Substitutions in an Antibody Fv Facing a Class I Adenylate-Forming Enzyme

The target was a class I adenylate-forming enzyme family protein from Actinomycetes; the chain used may be only one domain of it. Enzymes of this family use ATP to activate carboxylic acids. The binder was an antibody Fv, with a heavy chain (H:) and a light chain (L:). Residues are numbered sequentially along each chain shown.

Target sequence: TKDADGYYTIVDRKKDLIIRGGYNVYPREVEEILYQHPAVAEAAVIGIQHAELGEEVGAAVALKPGAEVDPEELKNFVRDRLAAYKYPRSVWLVDALPKGPTGKILRRKVERSE
Starting binder sequence: VH: EVQLQESGPSLVKPSQTLSLTCSVTGDSVTSYLWSWIRKFPGNKLEYMGYIAINGDTIYHPSLKSRISITRDTSKNQYYLQLNSVTTEDTATYYCARGTGTYWGQGTSVTVSS VL: DIVLTQSPATLSVTPGDSVSLSCRASQSSDGPRHWYQQKSHESPRLLIKYASTLASGIPSRFSGSGSGTDFTLSINSVETEDFGMYFCQQRDDFEITFGGGTKLEIK

The effects described here come from computer-predicted structures judged at the binding interface; nothing was measured. Real binding remains unknown.

The site combined helical residues such as target R79, D80 and R81, strand residues R20 and Y23, and the loop residues L82, A83, Y87 and R89. It was rich in positive charge, with small greasy patches between. In the starting model, H:Y50 lay against target A83 and bonded to the backbone of A84, H:D56 formed a salt bridge with K86, and L:D93 formed salt bridges with R20 and R89. Each variant was compared with the reference, meaning the best design so far, and replaced it only if predicted to bind better.

1. The L:Y50->P + L:D93->E variant was predicted to bind the target less tightly than the reference, which stayed in place. In CDR-L3, L:D93 had bridged target R20 and R89 and rested against Y85; glutamate kept only the R20 bridge. In CDR-L2, proline still touched target N76. The longer acid probably fitted this pocket less well, though the two substitutions were not separated.

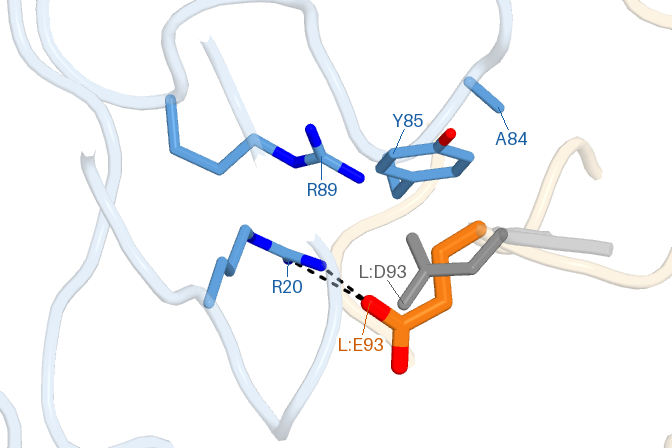
Close-up of L:D93->E with target residues R20, A84, Y85 and R89; the old side chain is gray, the new one orange and the target's residues blue. Each close-up shows one of several predicted models, with close polar atoms joined by dashes; the text follows the consensus of the predictions, so the two can differ.

2. The pair H:G98->A + L:R91->E improved predicted affinity for the target and became the new reference. L:R91, in CDR-L3, had bonded to the backbone of target R79 and L82; glutamate instead formed a salt bridge with R79 and still touched A84. In CDR-H3, H:A98 gained contact with target D80, where glycine had none. Replacing a positive charge beside an arginine may have helped, but the alanine could share the credit.

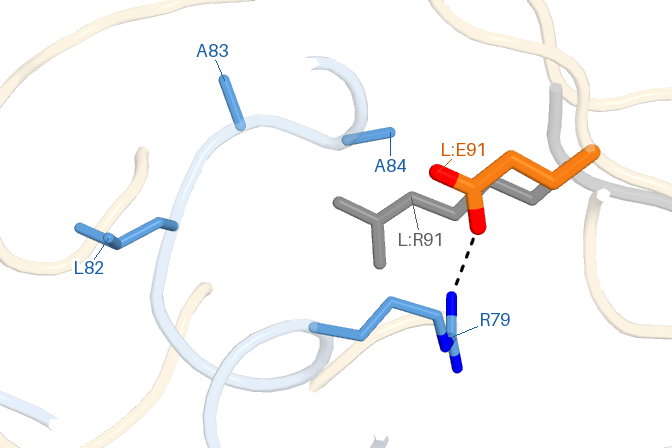
Close-up of L:R91->E with target residues R79, L82, A83 and A84.

3. The L:Y50->R + L:D93->F variant was scored against the reference, and its predicted binding was judged worse, so the reference stood. Phenylalanine lost both salt bridges and the Y85 contact, touching target Y23 instead. L:R50 kept its contact with N76 but brought a positive charge near target R79. Both changes plausibly hurt: one removed a negative charge from a basic pocket, the other added a positive one beside an arginine.

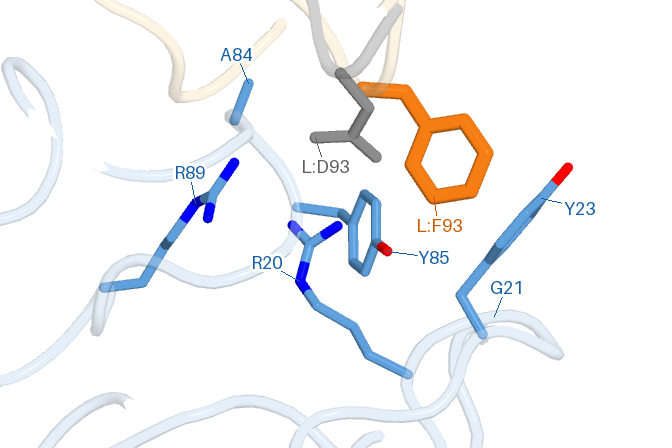
Close-up of L:D93->F with target residues R20, G21, Y23, A84, Y85 and R89.

4. H:Y50->R + L:P32->I rendered the binder far less sticky toward the target in the prediction, and the reference was kept. In CDR-H2, H:Y50 had rested against target A83 and bonded to the backbone of A84; arginine held no steady contact. In CDR-L1, L:I32 still met target R79, as proline had. The loss of the tyrosine's contacts is the likelier cause, but the pair was tested only together.

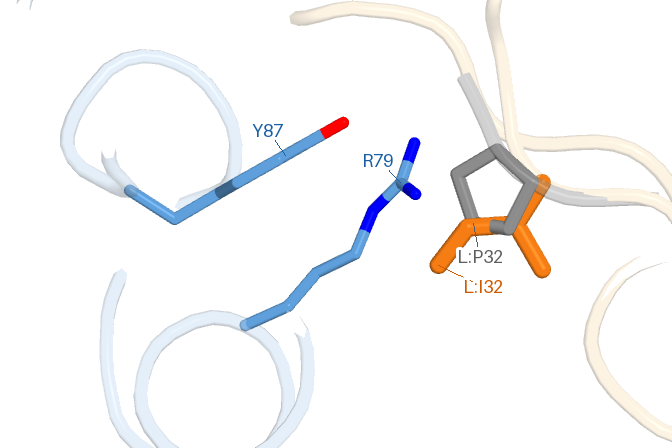
Close-up of L:P32->I with target residues R79 and Y87.

5. H:N54->D + L:D92->G was predicted to be favorable for binding and became the new reference. In CDR-H2, H:N54 had bonded to target E29. Aspartate gave that up and sat near E29's matching negative charge, but formed a salt bridge with target K86 and touched L82. Nearby, H:D56 gained a bond to Y85. L:G92, in CDR-L3, made only slight contact with A84, as aspartate had. Attraction to K86 may have outweighed repulsion from E29.

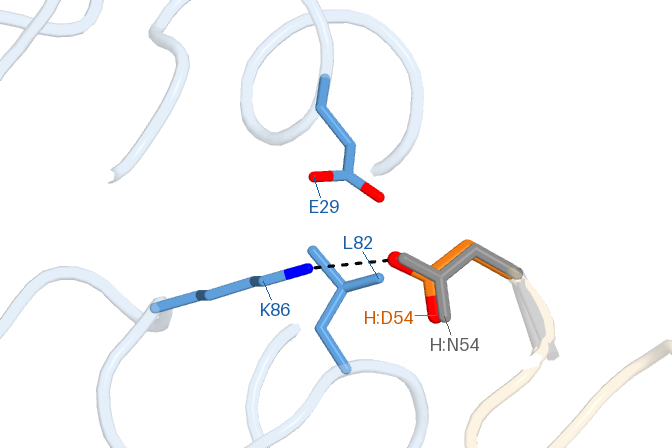
Close-up of H:N54->D with target residues E29, L82 and K86.

6. The H:L33->H + H:D54->W variant was predicted to bind the target less tightly than the reference, which was retained. H:W54 spread over target E29, E32, I33 and L82 but lost the K86 salt bridge, and H:D56 lost its bond to Y85. In CDR-H1, H:H33 gained a bond to the backbone of R79 while losing contact with R81. More surface contact apparently did not make up for the lost charge pairing, although histidine may have contributed.

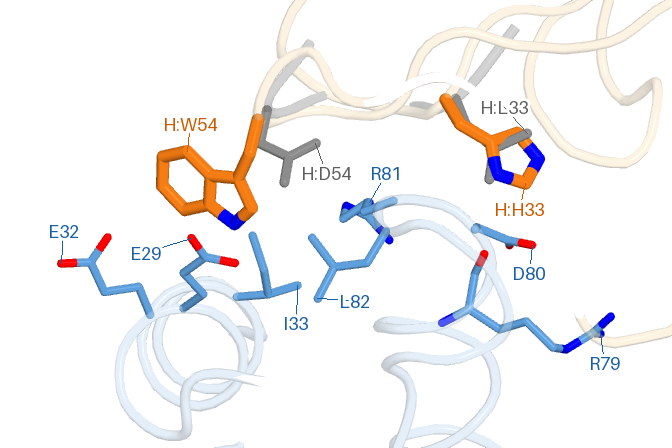
Close-up of H:D54->W and H:L33->H with target residues E29, E32, I33, R79, D80, R81 and L82.

7. H:I53->T + H:D56->S weakened predicted affinity for the target, leaving the reference unchanged. Both positions are in CDR-H2. H:T53 kept the backbone pairing with target R81 and added a side-chain bond to that residue's backbone, but no longer reached I33. H:S56 lost both the salt bridge with K86 and the bond to Y85. Losing a negative charge opposite a lysine is a likely contributor, as is losing greasy contact at I33.

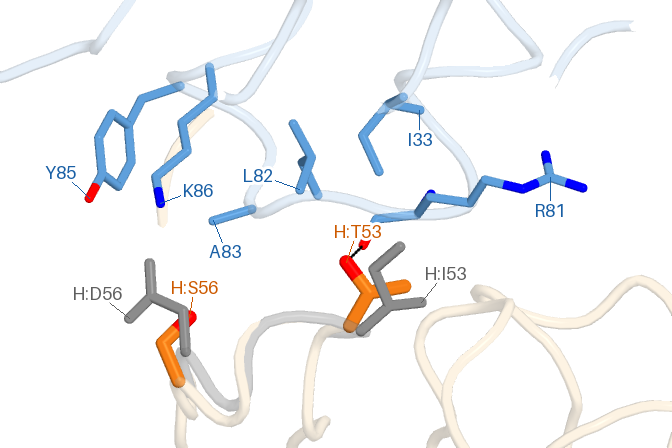
Close-up of H:I53->T and H:D56->S with target residues I33, R81, L82, A83, Y85 and K86.

8. The H:Y50->W + L:E91->Q variant was scored against the reference, and its predicted binding was judged far worse; the reference stayed. H:W50 still lay against target A83 but lost the bond to the backbone of A84. At L:91, both glutamate and glutamine made only slight contact with R79. Tryptophan's different size and polarity may suit this spot poorly, though the pair does not prove it.

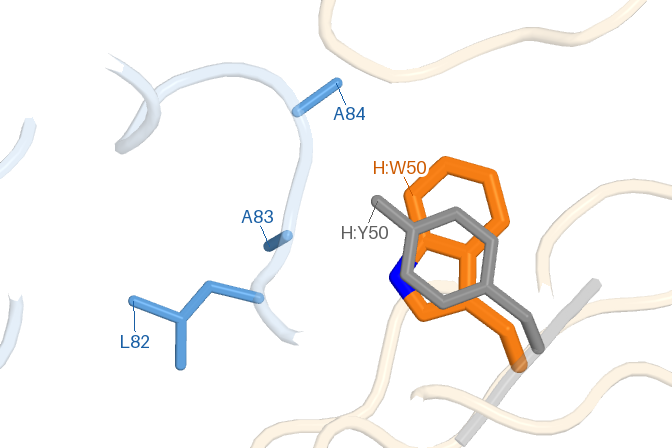
Close-up of H:Y50->W with target residues L82, A83 and A84.

9. H:I53->D + L:Y50->Q rendered the binder far less sticky toward the target in the prediction, so the reference remained. H:I53 had touched target I33 and R81, while L:Y50 had touched and bonded to N76 and R79. Neither replacement was placed reliably in the model, so their contacts cannot be compared. A charged aspartate probably suits the greasy surface of I33 badly.

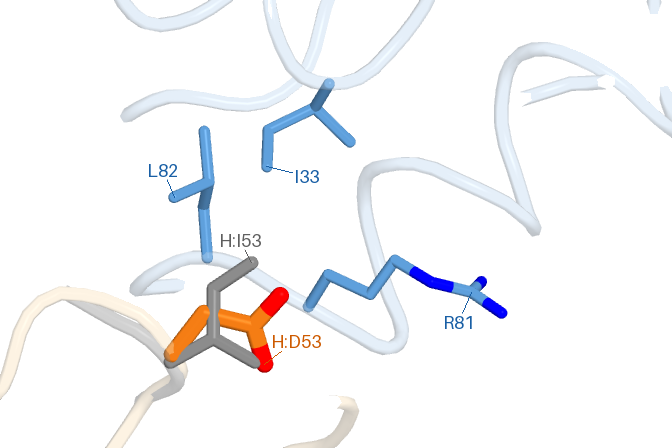
Close-up of H:I53->D with target residues I33, R81 and L82.

10. L:G92->D + L:D93->E was predicted to be strongly unfavorable for binding, and the reference was kept. L:E93 held the salt bridges with target R20 and R89 but lost contact with Y85; L:D92 lost the slight touch on A84. These small losses do not fully explain so large a drop.

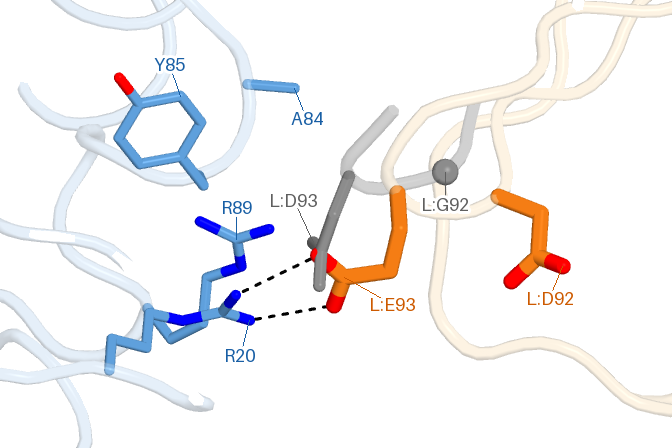
Close-up of L:D93->E and L:G92->D with target residues R20, A84, Y85 and R89.

11. The H:A52->V + H:I58->Y variant was predicted to bind the target far less tightly than the reference, which stood. In CDR-H2, H:A52 had rested against target L82 and H:I58 against A83. Neither new side chain was modelled reliably. Both are larger than the originals, so crowding is a reasonable guess, but nothing shows which one mattered.

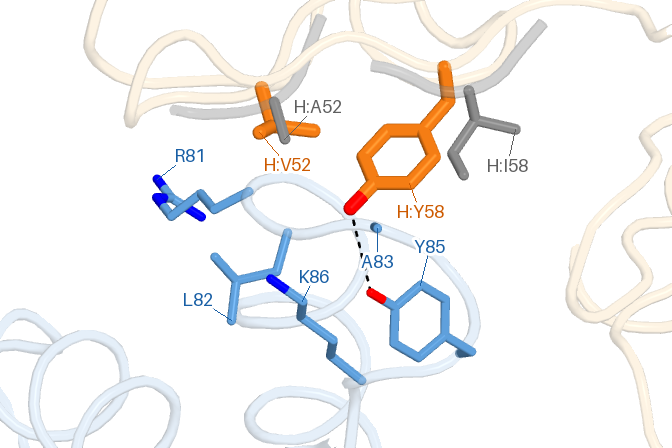
Close-up of H:A52->V and H:I58->Y with target residues R81, L82, A83, Y85 and K86.

12. H:Y50->F + L:F94->Y greatly weakened predicted affinity for the target, and the reference was unchanged. H:F50 kept its contact with target A83 but, lacking a hydroxyl, lost the bond to the backbone of A84. In CDR-L3, L:Y94 still met target Y23 and Y85, as phenylalanine had. The missing hydroxyl is the plainest suspect, though L:F94->Y cannot be cleared.

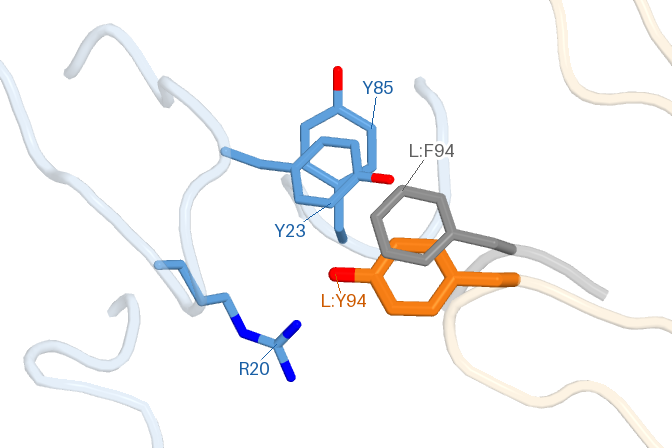
Close-up of L:F94->Y with target residues R20, Y23 and Y85.

13. The H:Y32->T + L:E91->Q variant was scored against the reference, and its predicted binding was judged equivalent, so the reference was not replaced. In CDR-H1, H:Y32 had rested against target D80 and R81 and bonded to R81; threonine made only slight contact with either. L:Q91 touched R79 as lightly as glutamate had. The lost tyrosine contacts would suggest a penalty, so the contacts do not explain the tie.

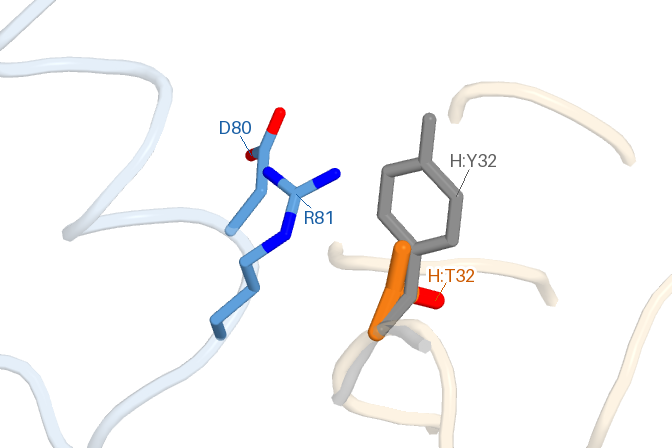
Close-up of H:Y32->T with target residues D80 and R81.

14. H:I53->V + H:T101->D rendered the binder stickier toward the target in the prediction and became the new reference. H:V53 kept every contact of isoleucine: target I33, R81 and the backbone pairing with R81. H:101, in CDR-H3, had no steady target contact before or after. L:Y50 even lost its bond to R79. The contacts therefore do not account for the gain.

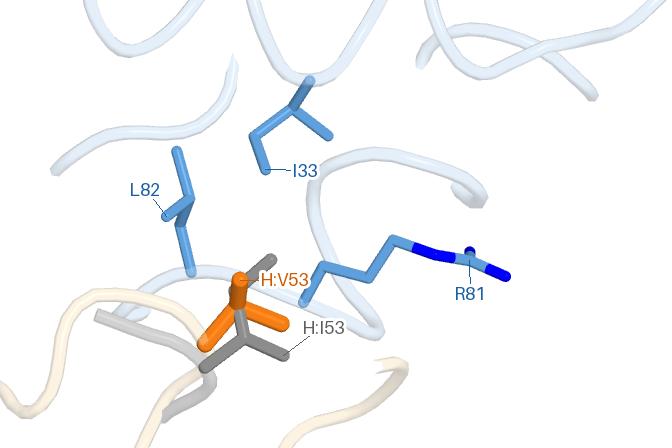
Close-up of H:I53->V with target residues I33, R81 and L82.

15. H:Y32->L + L:D93->Y was predicted to be unfavorable for binding, and the reference stayed. H:L32 still touched target D80 and R81 but lost the bond to R81. L:Y93 lost both salt bridges and the Y85 contact, resting against R20 instead. Contacts from H:S31 and H:L33 to R81, and from H:V53 to I33, also disappeared. Losing the acid between two arginines probably mattered, though the effects were not separated.

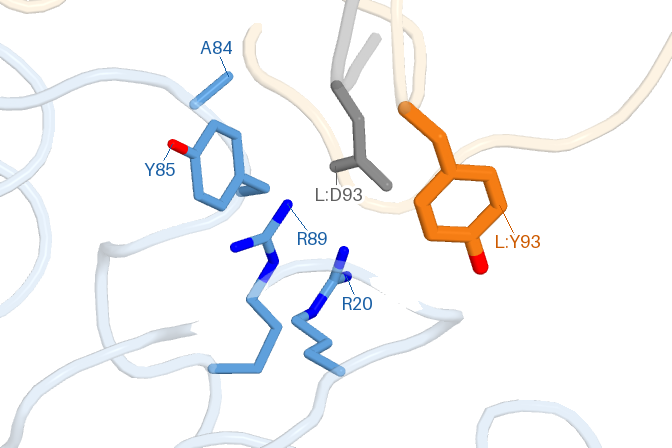
Close-up of L:D93->Y with target residues R20, A84, Y85 and R89.

The best design overall was therefore the reference set by H:I53->V + H:T101->D, which also carried H:G98->A, L:R91->E, H:N54->D and L:D92->G. It was predicted to bind far better than the starting binder.

Final binder sequence: VH: EVQLQESGPSLVKPSQTLSLTCSVTGDSVTSYLWSWIRKFPGNKLEYMGYIAVDGDTIYHPSLKSRISITRDTSKNQYYLQLNSVTTEDTATYYCARATGDYWGQGTSVTVSS VL: DIVLTQSPATLSVTPGDSVSLSCRASQSSDGPRHWYQQKSHESPRLLIKYASTLASGIPSRFSGSGSGTDFTLSINSVETEDFGMYFCQQEGDFEITFGGGTKLEIK

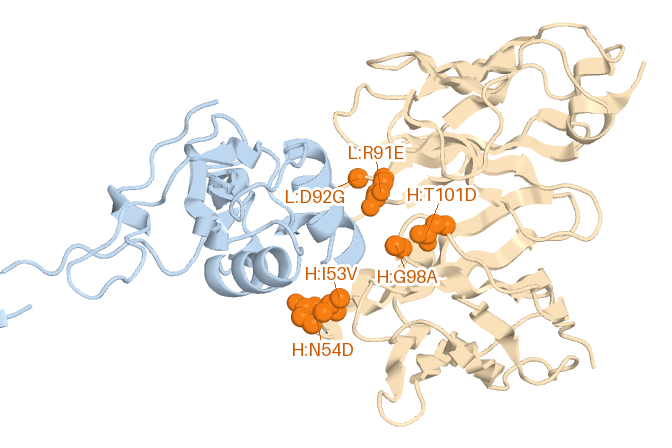
The whole final complex, with the target pale blue, the binder pale orange and the side chains that differ from the start shown as orange spheres.

What this target wants from a binder, as far as the predictions go, is negative charge aimed at its basic residues and compact greasy contacts between them. At L:93 they favor aspartate, facing target R20 and R89 and touching Y85; glutamate, phenylalanine and tyrosine all lost the Y85 contact and came in worse pairs. At H:54 and H:56 they favor aspartate near K86; tryptophan at the first and serine at the second appeared in worse pairs.

H:50 favors tyrosine, which meets A83 and bonds to the backbone of A84. Arginine, tryptophan and phenylalanine all lost that bond, each in a far worse pair. H:53 favors a compact greasy residue against I33, with valine or isoleucine preferred to threonine or aspartate. H:52 and H:58 are best left as alanine and isoleucine, since enlarging both went badly.

At L:50, tyrosine beside N76 and R79 is the safer choice, as proline, arginine and glutamine all came in worse pairs. L:91 seems to tolerate glutamate or glutamine, so shedding the original arginine may matter more than adding a negative charge. H:32 is less settled: threonine came in a tied pair, leucine in a worse one. Above all, the predictions advise against placing positive charge near R79 or giving up the acids that face R20, K86 and R89. Because every variant changed two positions, these preferences remain inferences.